Client: What is the target, and where does the binder sit?

Consultant: It is a YlbF cell fate regulator of the YheA/YmcA/DUF963 family, from Clostridiaceae. The site is a helical surface with a hydrophobic middle and charged edges. All structures and outcomes here are computed, with no experiment behind them.

Client: The target sequence is: MKYIDIANELGREMSNSKEYIRLCEAEKNFKRDKEASELISKFKEKQKKLNLASQSNENINIIGNRAELSKLFTEIEENDIISELNTALKEFLIIKEKIYNEIEAYIKIKDEILSFNNNCGCSKGCGGCKK

The 73-residue minibinder starts as: QSAEEIFLKAIKYIKSIIKSVKSDGDGDDPPDDILDEIIDDVVDFTNEVDDDDDDVTLIAVLAQIQVRDELRR

Modelled complex:
Amino acid sequence: MKYIDIANELGREMSNSKEYIRLCEAEKNFKRDKEASELISKFKEKQKKLNLASQSNENINIIGNRAELSKLFTEIEENDIISELNTALKEFLIIKEKIYNEIEAYIKIKDEILSFNNNCGCSKGCGGCKK
Amino acid sequence: QSAEEIFLKAIKYIKSIIKSVKSDGDGDDPPDDILDEIIDDVVDFTNEVDDDDDDVTLIAVLAQIQVRDELRR
């Protein structure tokens, strides 16, 4: 199918883009950097500690754990490896969104076609139509 | 769930909370206390999705940083 071949070419061009290469390099640098990786693991552990303290209703532990988590978040924000990864991800996702919007402009299904009463089968008793 | 889906869901969730806050206000930026509460809510959201994977934690933290940067600009 011709449009599948075009999509493959687009994917190849995107993977050769400077934005994608920057993202791949930033991911690689994060995984190699012990300090950056340890910050994320530490954040995860303190997050779990906060959740456990919340379940036991220990308010003093909740306040102290929130302060530690906020301090660690600031350390993560200031880490050069994580900051580069964040920037690279942001820039590549902007490219993906632009490409997605170019495609959607030709194939967007109108809301009128998707909108019908009772038709999802969960409009009143289902709750699962929250999607 | 893929890492991109988790990232986009976290971004959308954070932005919907901020939009709700701005709609109640006069269009001014939300106070810092409200931003701290939004960050805590995103932390709770990522715990509901997956709580044992460092990759999921990284994605959620990157989403929080990105939204905070957008608010400062």
């Amino acid at each position: 199918m011709k449009y599948i071949d075009i999509a493959n070419e687009l994917g190849r061009e995107m993977s050769n883009s400077k934005e994608y290469i920057r993202l791949c390099e930033a991911e690689k640098n994060f995984k190699r950097d012990k300090e950056a990786s340890e910050l994320i693991s530490k954040f995860k552990e303190k997050q779990k500690k906060l959740n456990l303290a919340s379940q036991s209703n220990e308010n003093i532990n909740i306040i102290g754990n929130r302060a530690e988590l906020s301090k660690l978040f600031t350390e993560i924000e200031e880490n050069d490896i994580i900051s580069e990864l964040n920037t690279a991800l942001k820039e590549f996702l902007i490219i993906k969104e632009k490409i997605y919007n170019e495609i959607e402009a030709y194939i967007k299904i109108k809301d009128e076609i998707l909108s019908f009463n009772n038709n999802c089968g969960c409009s009143k008793g289902c709750g699962g139509c929250k999607k | 769930q893929s890492a991109e889906e988790i990232f986009l869901k976290a971004i959308k969730y954070i932005k919907s909370i901020i939009k709700s806050v701005k709609s109640d206000g006069d269009g001014d930026d939300p106070p810092d206390d409200i931003l701290d509460e939004i960050i805590d809510d995103v932390v709770d959201f990522t715990n509901e999705v997956d709580d044992d994977d460092d990759d999921v934690t990284l994605i959620a933290v990157l989403a929080q940083i990105q939204v905070r940067d957008e608010l400062r600009r």

The first mutant has binder substitutions Asp54→Asn, Leu58→Glu and Gln64→Leu. How does it fare?

Consultant: It comes out behind in the prediction. In the starting design, Leu58 rests against the target's Phe30, Ile40 and Leu85, Asp54 bonds with target Ser41 and Lys44, and Gln64 meets target Phe73. The mutant cannot be placed reliably, so its contacts are unknown. Putting a charge into that greasy patch is a plausible cost.

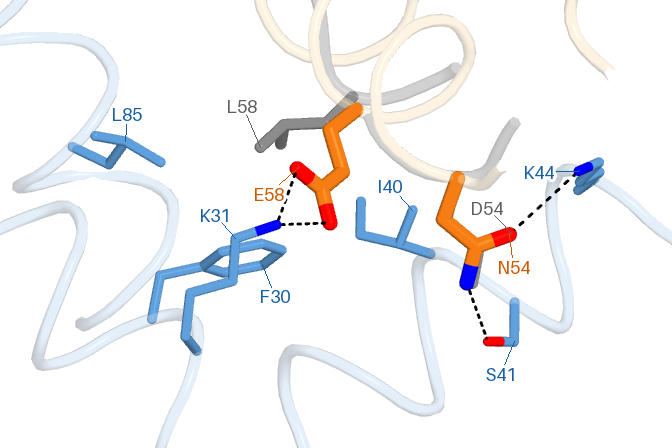
Binder Leu58→Glu and Asp54→Asn near target Phe30, Ile40, Lys44 and Leu85, with old side chains gray, new ones orange and target residues blue. Here and below, any dashes link polar atoms that lie close in one sampled model; the discussion ignores those that don't recur across predictions.

Client: What about Val43→Ala with Ile65→Met?

Consultant: This mutant outperforms the start in silico and becomes the parent sequence, the design that further substitutions build on. Ala43 still touches the target's Gln47. On the binder's third helix, Met65 keeps isoleucine's contacts with target Phe73, Glu77 and Asn86 and adds Ile82. Its longer, flexible chain may fill that space better, though neither substitution is tested alone.

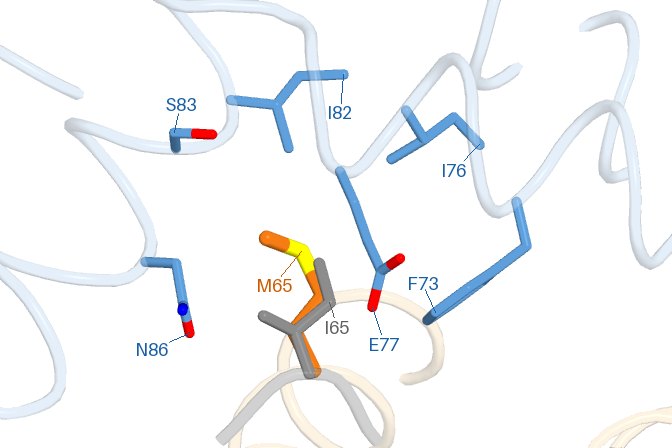
Binder Ile65→Met among target Phe73, Glu77, Ile82 and Asn86.

Client: And Asp32→Gln, Gln64→Leu and Arg73→Gln?

Consultant: The mutant is expected to be a stronger binder, and all three carry forward. Gln32 gains a hydrogen bond to target Ser70, and Leu64 offers target Phe73 a nonpolar neighbor. Losing the binder's Arg73 removes a positive charge near target Lys90, probably easing repulsion. Leu64 also appeared in the first mutant, which suggests the trouble there lay with its companions.

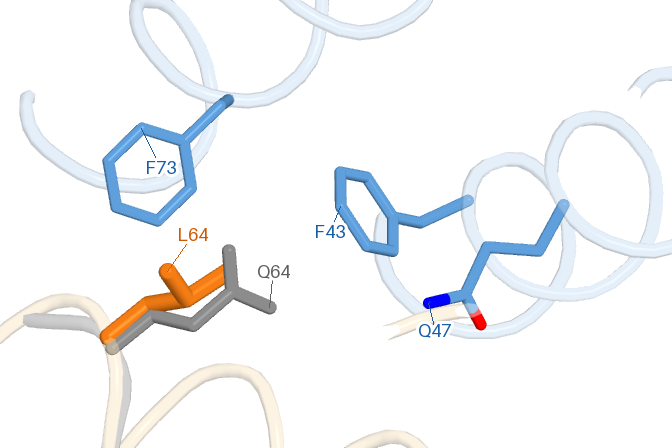
Binder Gln64→Leu beside target Phe43, Gln47 and Phe73.

Client: How do Ser23→Ala, Ile38→Met and Asp44→Pro do?

Consultant: They underperform the parent sequence in silico. Binder positions 23 and 38 have no lasting hold on the target before or after, and Asp44 only grazes target Asn51, a touch proline loses. The contacts explain little, but proline lacks a backbone amide hydrogen and may disrupt the binder's second helix.

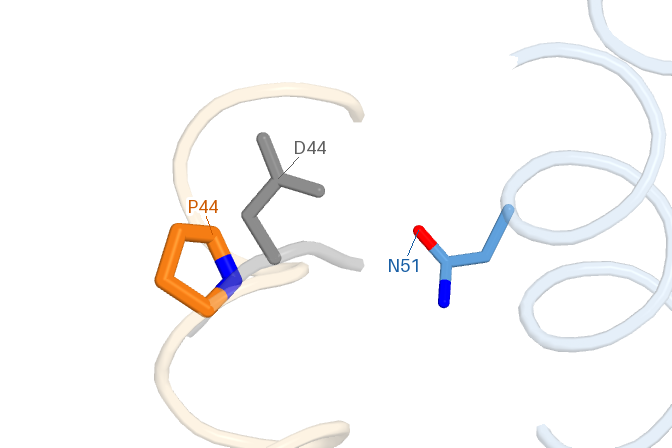
Binder Asp44→Pro near target Asn51.

Client: Next are Ile39→Met, Asp40→Gln, Ala43→Ser and Asp52→Trp.

Consultant: That mutant falls far behind in the prediction. Gln40 gives up aspartate's salt bridge to target Arg66, and Trp52, in a binder loop, trades bridges to target Lys44 and Lys48 for contact with Gln47 and Lys48. Met39 keeps target Leu69 but loses Ser70. Ser43 adds hydrogen bonds to target Gln47 and Asn51, apparently too little to offset the lost charge pairs.

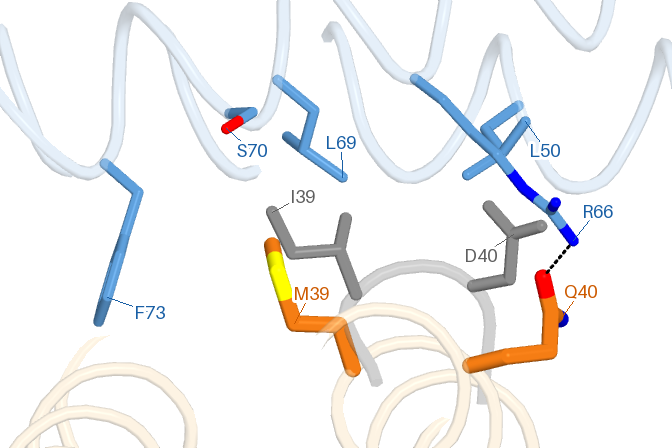
Binder Ile39→Met and Asp40→Gln near target Leu50, Arg66, Leu69 and Ser70.

Client: What happens with Lys19→Ala, Leu35→Phe and Asp44→Glu?

Consultant: The mutant comes out ahead in the prediction and becomes the parent sequence. Phe35 meets target Phe73 as leucine did, and a broader aromatic surface could suit that ring better. This is only an inference: binder position 19 stays off the interface and Glu44 still just skims target Asn51, but either could affect the binder's fold.

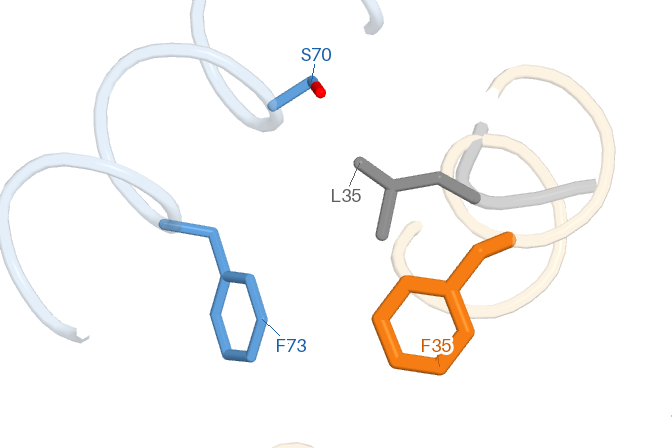
Binder Leu35→Phe beside target Ser70 and Phe73.

Client: And Glu4→Asp, Asp40→Asn and Asn47→Leu?

Consultant: Expect a much weaker binder. Asp4 preserves the salt bridge to target Lys96, and Leu47 makes fuller contact with target Asn51. Asn40, similar in size to aspartate but neutral, stays against target Leu50 and loses Arg66. That bridge is a likely cost, along with one lost between binder Asp52 and target Lys44.

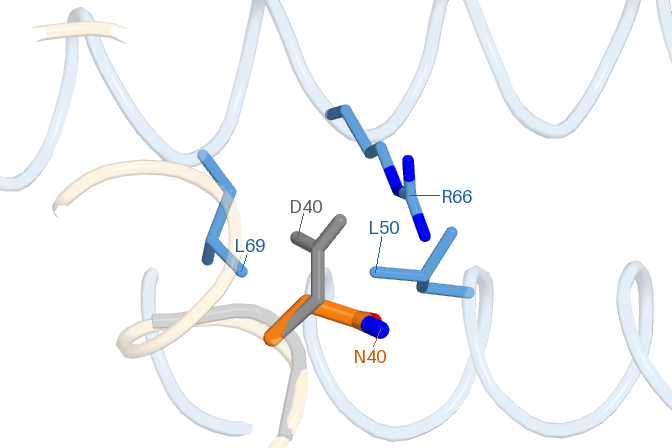
Binder Asp40→Asn near target Leu50, Arg66 and Leu69.

Client: What of Asp40→Lys, Leu62→Val, Gln66→Trp and Arg72→Lys?

Consultant: In silico, this mutant underperforms by a wide margin. Lys40 puts a positive charge where aspartate paired with target Arg66. The shorter Val62 keeps target Asn86 but no longer reaches Leu85 or Leu89, and Lys72 drops arginine's bridge to target Glu77. Trp66 spreads from target Lys90 onto Leu89 and Leu93, seemingly without repaying those losses.

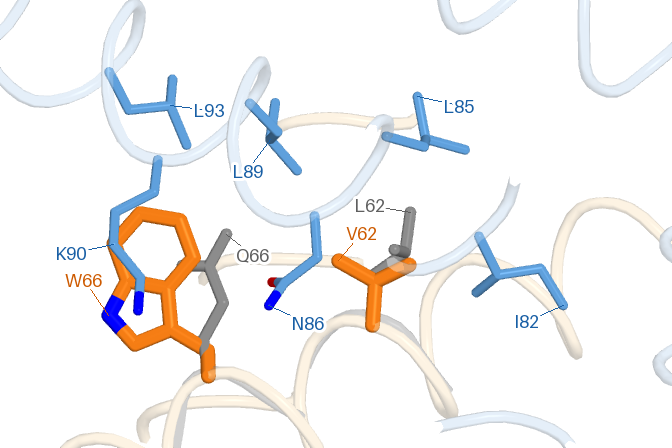
Binder Gln66→Trp and Leu62→Val near target Leu85, Asn86, Leu89, Lys90 and Leu93.

Client: How about Asp40→Glu, Leu58→Trp and Gln66→Asn?

Consultant: The prediction puts it far behind the parent sequence. Yet Glu40 still bridges to target Arg66, Asn66 still meets target Lys90, and Trp58 touches target Phe30, Ile40 and Leu85 as leucine did. Tryptophan may be too bulky there, and the binder's Asp52 loses its bridge to target Lys44. Keeping the charge at position 40 does not guarantee a good result.

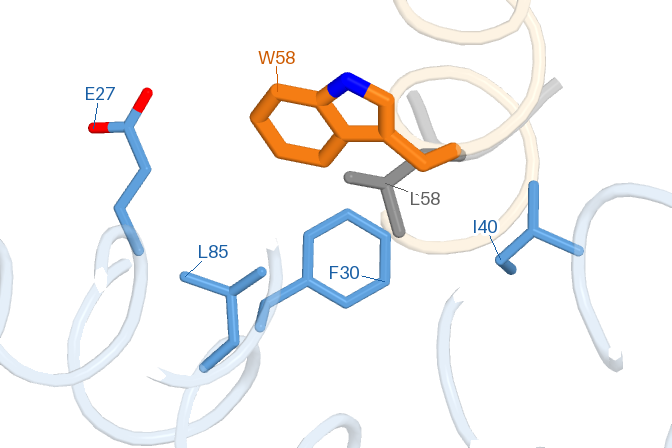
Binder Leu58→Trp against target Phe30, Ile40 and Leu85.

Client: Then Ala43→Ile with Asp54→Val?

Consultant: This one is expected to be a weaker binder. Asp54, near the start of the third helix, lies against target Ser41 and pairs with Lys44; valine does neither. Ile43 retains target Gln47, but binder Asp40 slips off target Leu50, so the larger side chain may be nudging the second helix away.

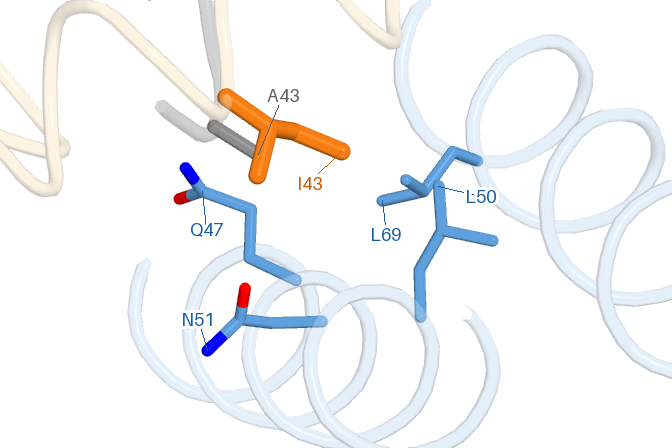
Binder Ala43→Ile near target Gln47, Leu50 and Asn51.

Client: What do Glu44→Asn, Gln66→Glu and Arg68→Ala give?

Consultant: They give a mutant that underperforms heavily in silico. Ala68 still touches target Phe73 but cannot replace arginine's salt bridge to Glu77. The binder's Asp69 also ends up near that acidic residue and loses its hydrogen bond to target Asn86. Asn44 and Glu66 keep their predecessors' contacts with target Asn51 and Lys90, so upset charge balance around Glu77 seems the likeliest cause.

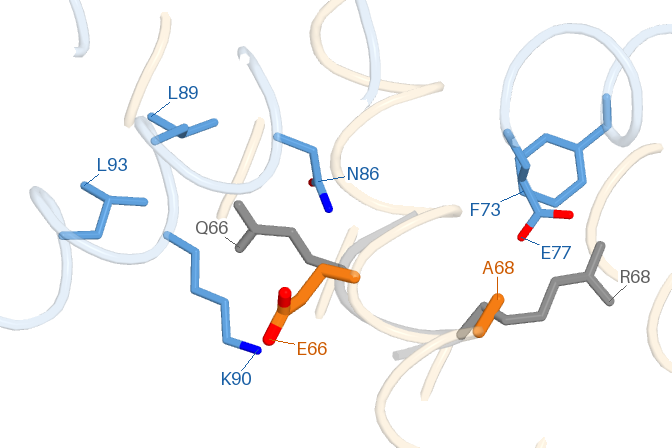
Binder Gln66→Glu and Arg68→Ala near target Phe73, Glu77 and Lys90.

Client: And Gln32→Met, Glu44→Ser and Thr57→Tyr?

Consultant: The mutant trails the parent sequence in the prediction. Thr57 nestles against target Ile40, Phe43 and Lys44, whereas Tyr57 leaves the hydrophobic pair and meets Lys44 and Gln47, perhaps because its ring cannot fit. Ser44 loses a faint touch on target Asn51. Position 32 has no stable contact in either design, so its earlier bond to target Ser70 is not constant.

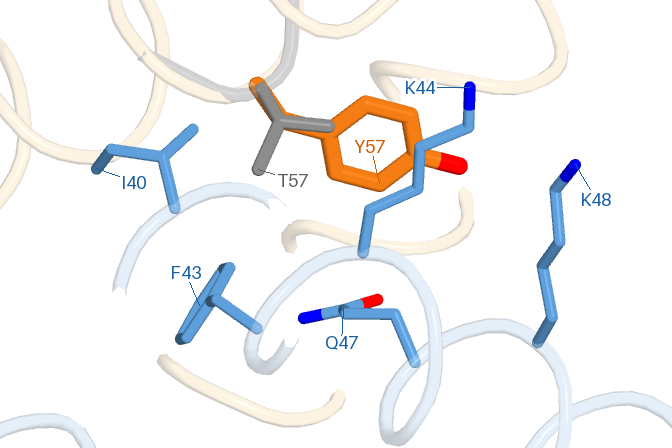
Binder Thr57→Tyr near target Ile40, Phe43, Lys44 and Gln47.

Client: Where do Glu4→Tyr, Asp52→Gln and Leu58→Met land?

Consultant: They land far behind in the prediction. Tyr4 loses the bridge to target Lys96, and the binder's nearby Phe7 comes off target Leu89 and Leu93. Gln52 touches target Lys44 but forfeits the bridges to it and Lys48. Met58 keeps leucine's partners and adds target Ile82, so the removed acids look more responsible.

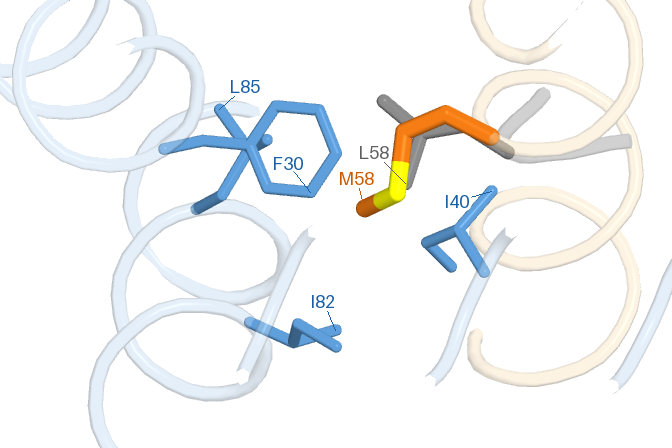
Binder Leu58→Met among target Phe30, Ile40, Ile82 and Leu85.

Client: What about Ala43→Val with Leu62→Phe?

Consultant: A much weaker binder is expected. Val43 adds target Asn51 to its contact with Gln47, and Phe62 retains target Leu85, Asn86 and Leu89. Meanwhile binder Asp36 loses a hydrogen bond to target Ser70, and Asp40 leaves target Leu50. Extra bulk may be shifting the helices, though the contacts cannot say which substitution matters more.

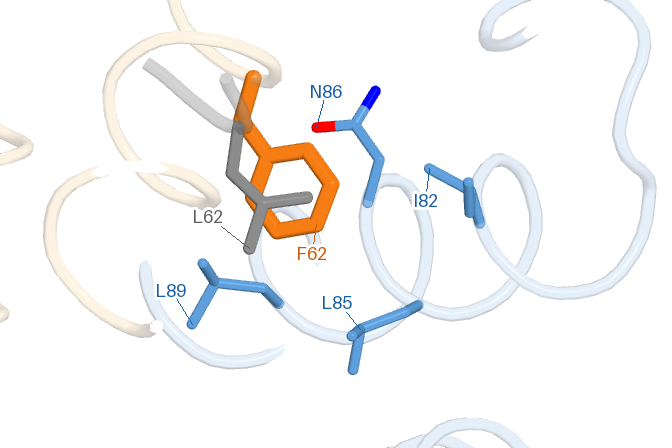
Binder Leu62→Phe against target Leu85, Asn86 and Leu89.

Client: And Phe7→Tyr with Asp53→Glu?

Consultant: This pair underperforms in silico. On the first helix, Tyr7 keeps target Leu89 and Leu93 but brings a polar hydroxyl to a nonpolar surface. Glu53 goes from brushing target Lys44 to resting on it and bridging to Lys48, while binder Asp52 loses its bridge to Lys44. The loop may merely be swapping one charge pair for another.

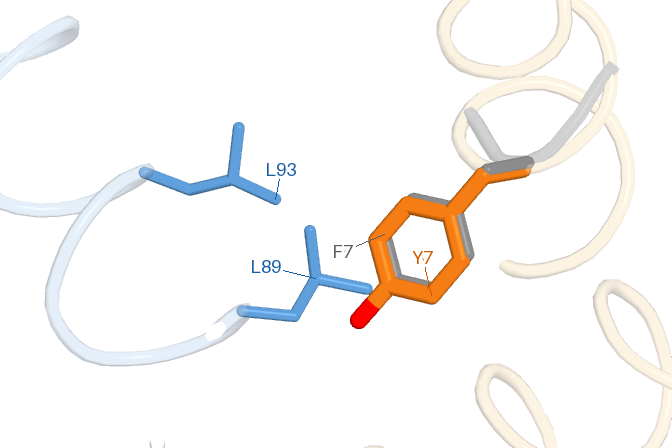
Binder Phe7→Tyr beside target Leu89 and Leu93.

Client: How do Tyr13→Arg, Ile39→Leu, Thr46→Val and Asn47→Gln fare?

Consultant: The mutant outperforms the parent sequence in silico, and all four are kept. The longer Gln47 rests on target Asn51, which asparagine only grazed. Leu39 stays on target Leu69 and exchanges Phe43 and Phe73 for Ser70, while binder Leu64 picks up Phe43. Position 13 remains off the interface, and 46 still just skims target Gln47. A better seated second helix is plausible, but no single substitution can take the credit.

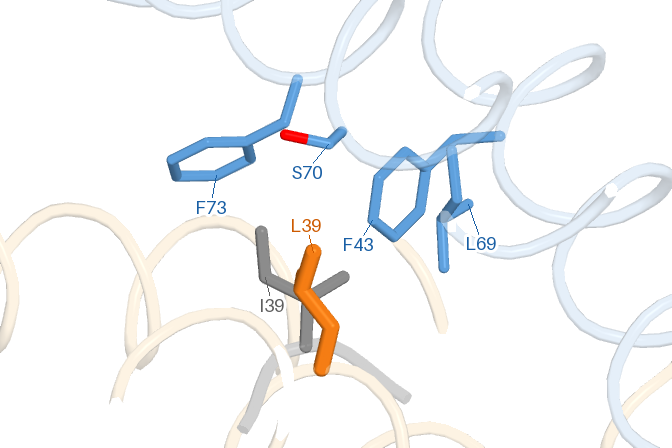
Binder Ile39→Leu near target Phe43, Leu69, Ser70 and Phe73.

Client: Which design is best overall?

Consultant: That last mutant, which comes out far ahead of the start in the prediction, with a confidently modelled interface. Its sequence is: QSAEEIFLKAIKRIKSIIASVKSDGDGDDPPQDIFDEILDDVAEFVQEVDDDDDDVTLIAVLALMQVRDELRQ

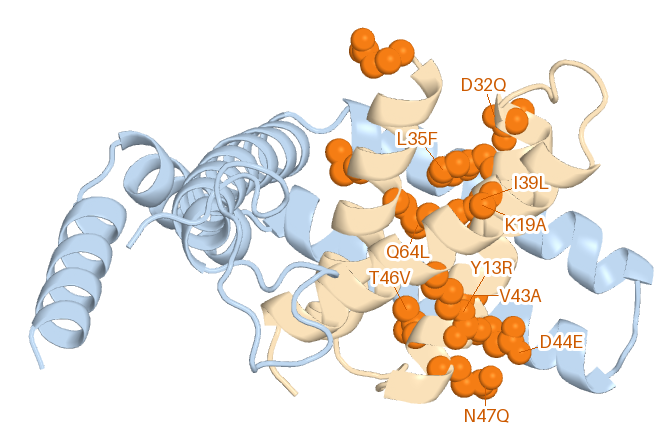
The final complex, with the target pale blue, the binder pale orange and side chains that differ from the start as orange spheres.

Client: So what does this target want from a binder?

Consultant: The predictions favor a third helix with moderately sized, mostly hydrophobic side chains along the site's middle. Binder Thr57 and Val61 cover target Ile40 and Phe43, Leu58 meets Phe30 and Leu85, Leu62 meets Leu85 and Leu89, and Met65 reaches Ile82. Binder Phe35 and Leu64 lie against target Phe73, Leu39 against Leu69, and Phe7 against Leu89 and Leu93, with a small Ala43 facing Gln47.

Around the edge they favor complementary charges: binder Glu4 for target Lys96, Asp40 for Arg66, Asp52 and Asp54 for the Lys44 and Lys48 region, Asp69 for Lys90, and Arg68 and Arg72 for Glu77.

Because substitutions come in groups, the cautions are inferences. The predictions argue against removing those charge pairs, placing a positive charge near target Lys90, putting proline in the second helix, or introducing a charge at binder position 58. They also favor keeping binder position 43 small and large rings out of 57, 58 and 62.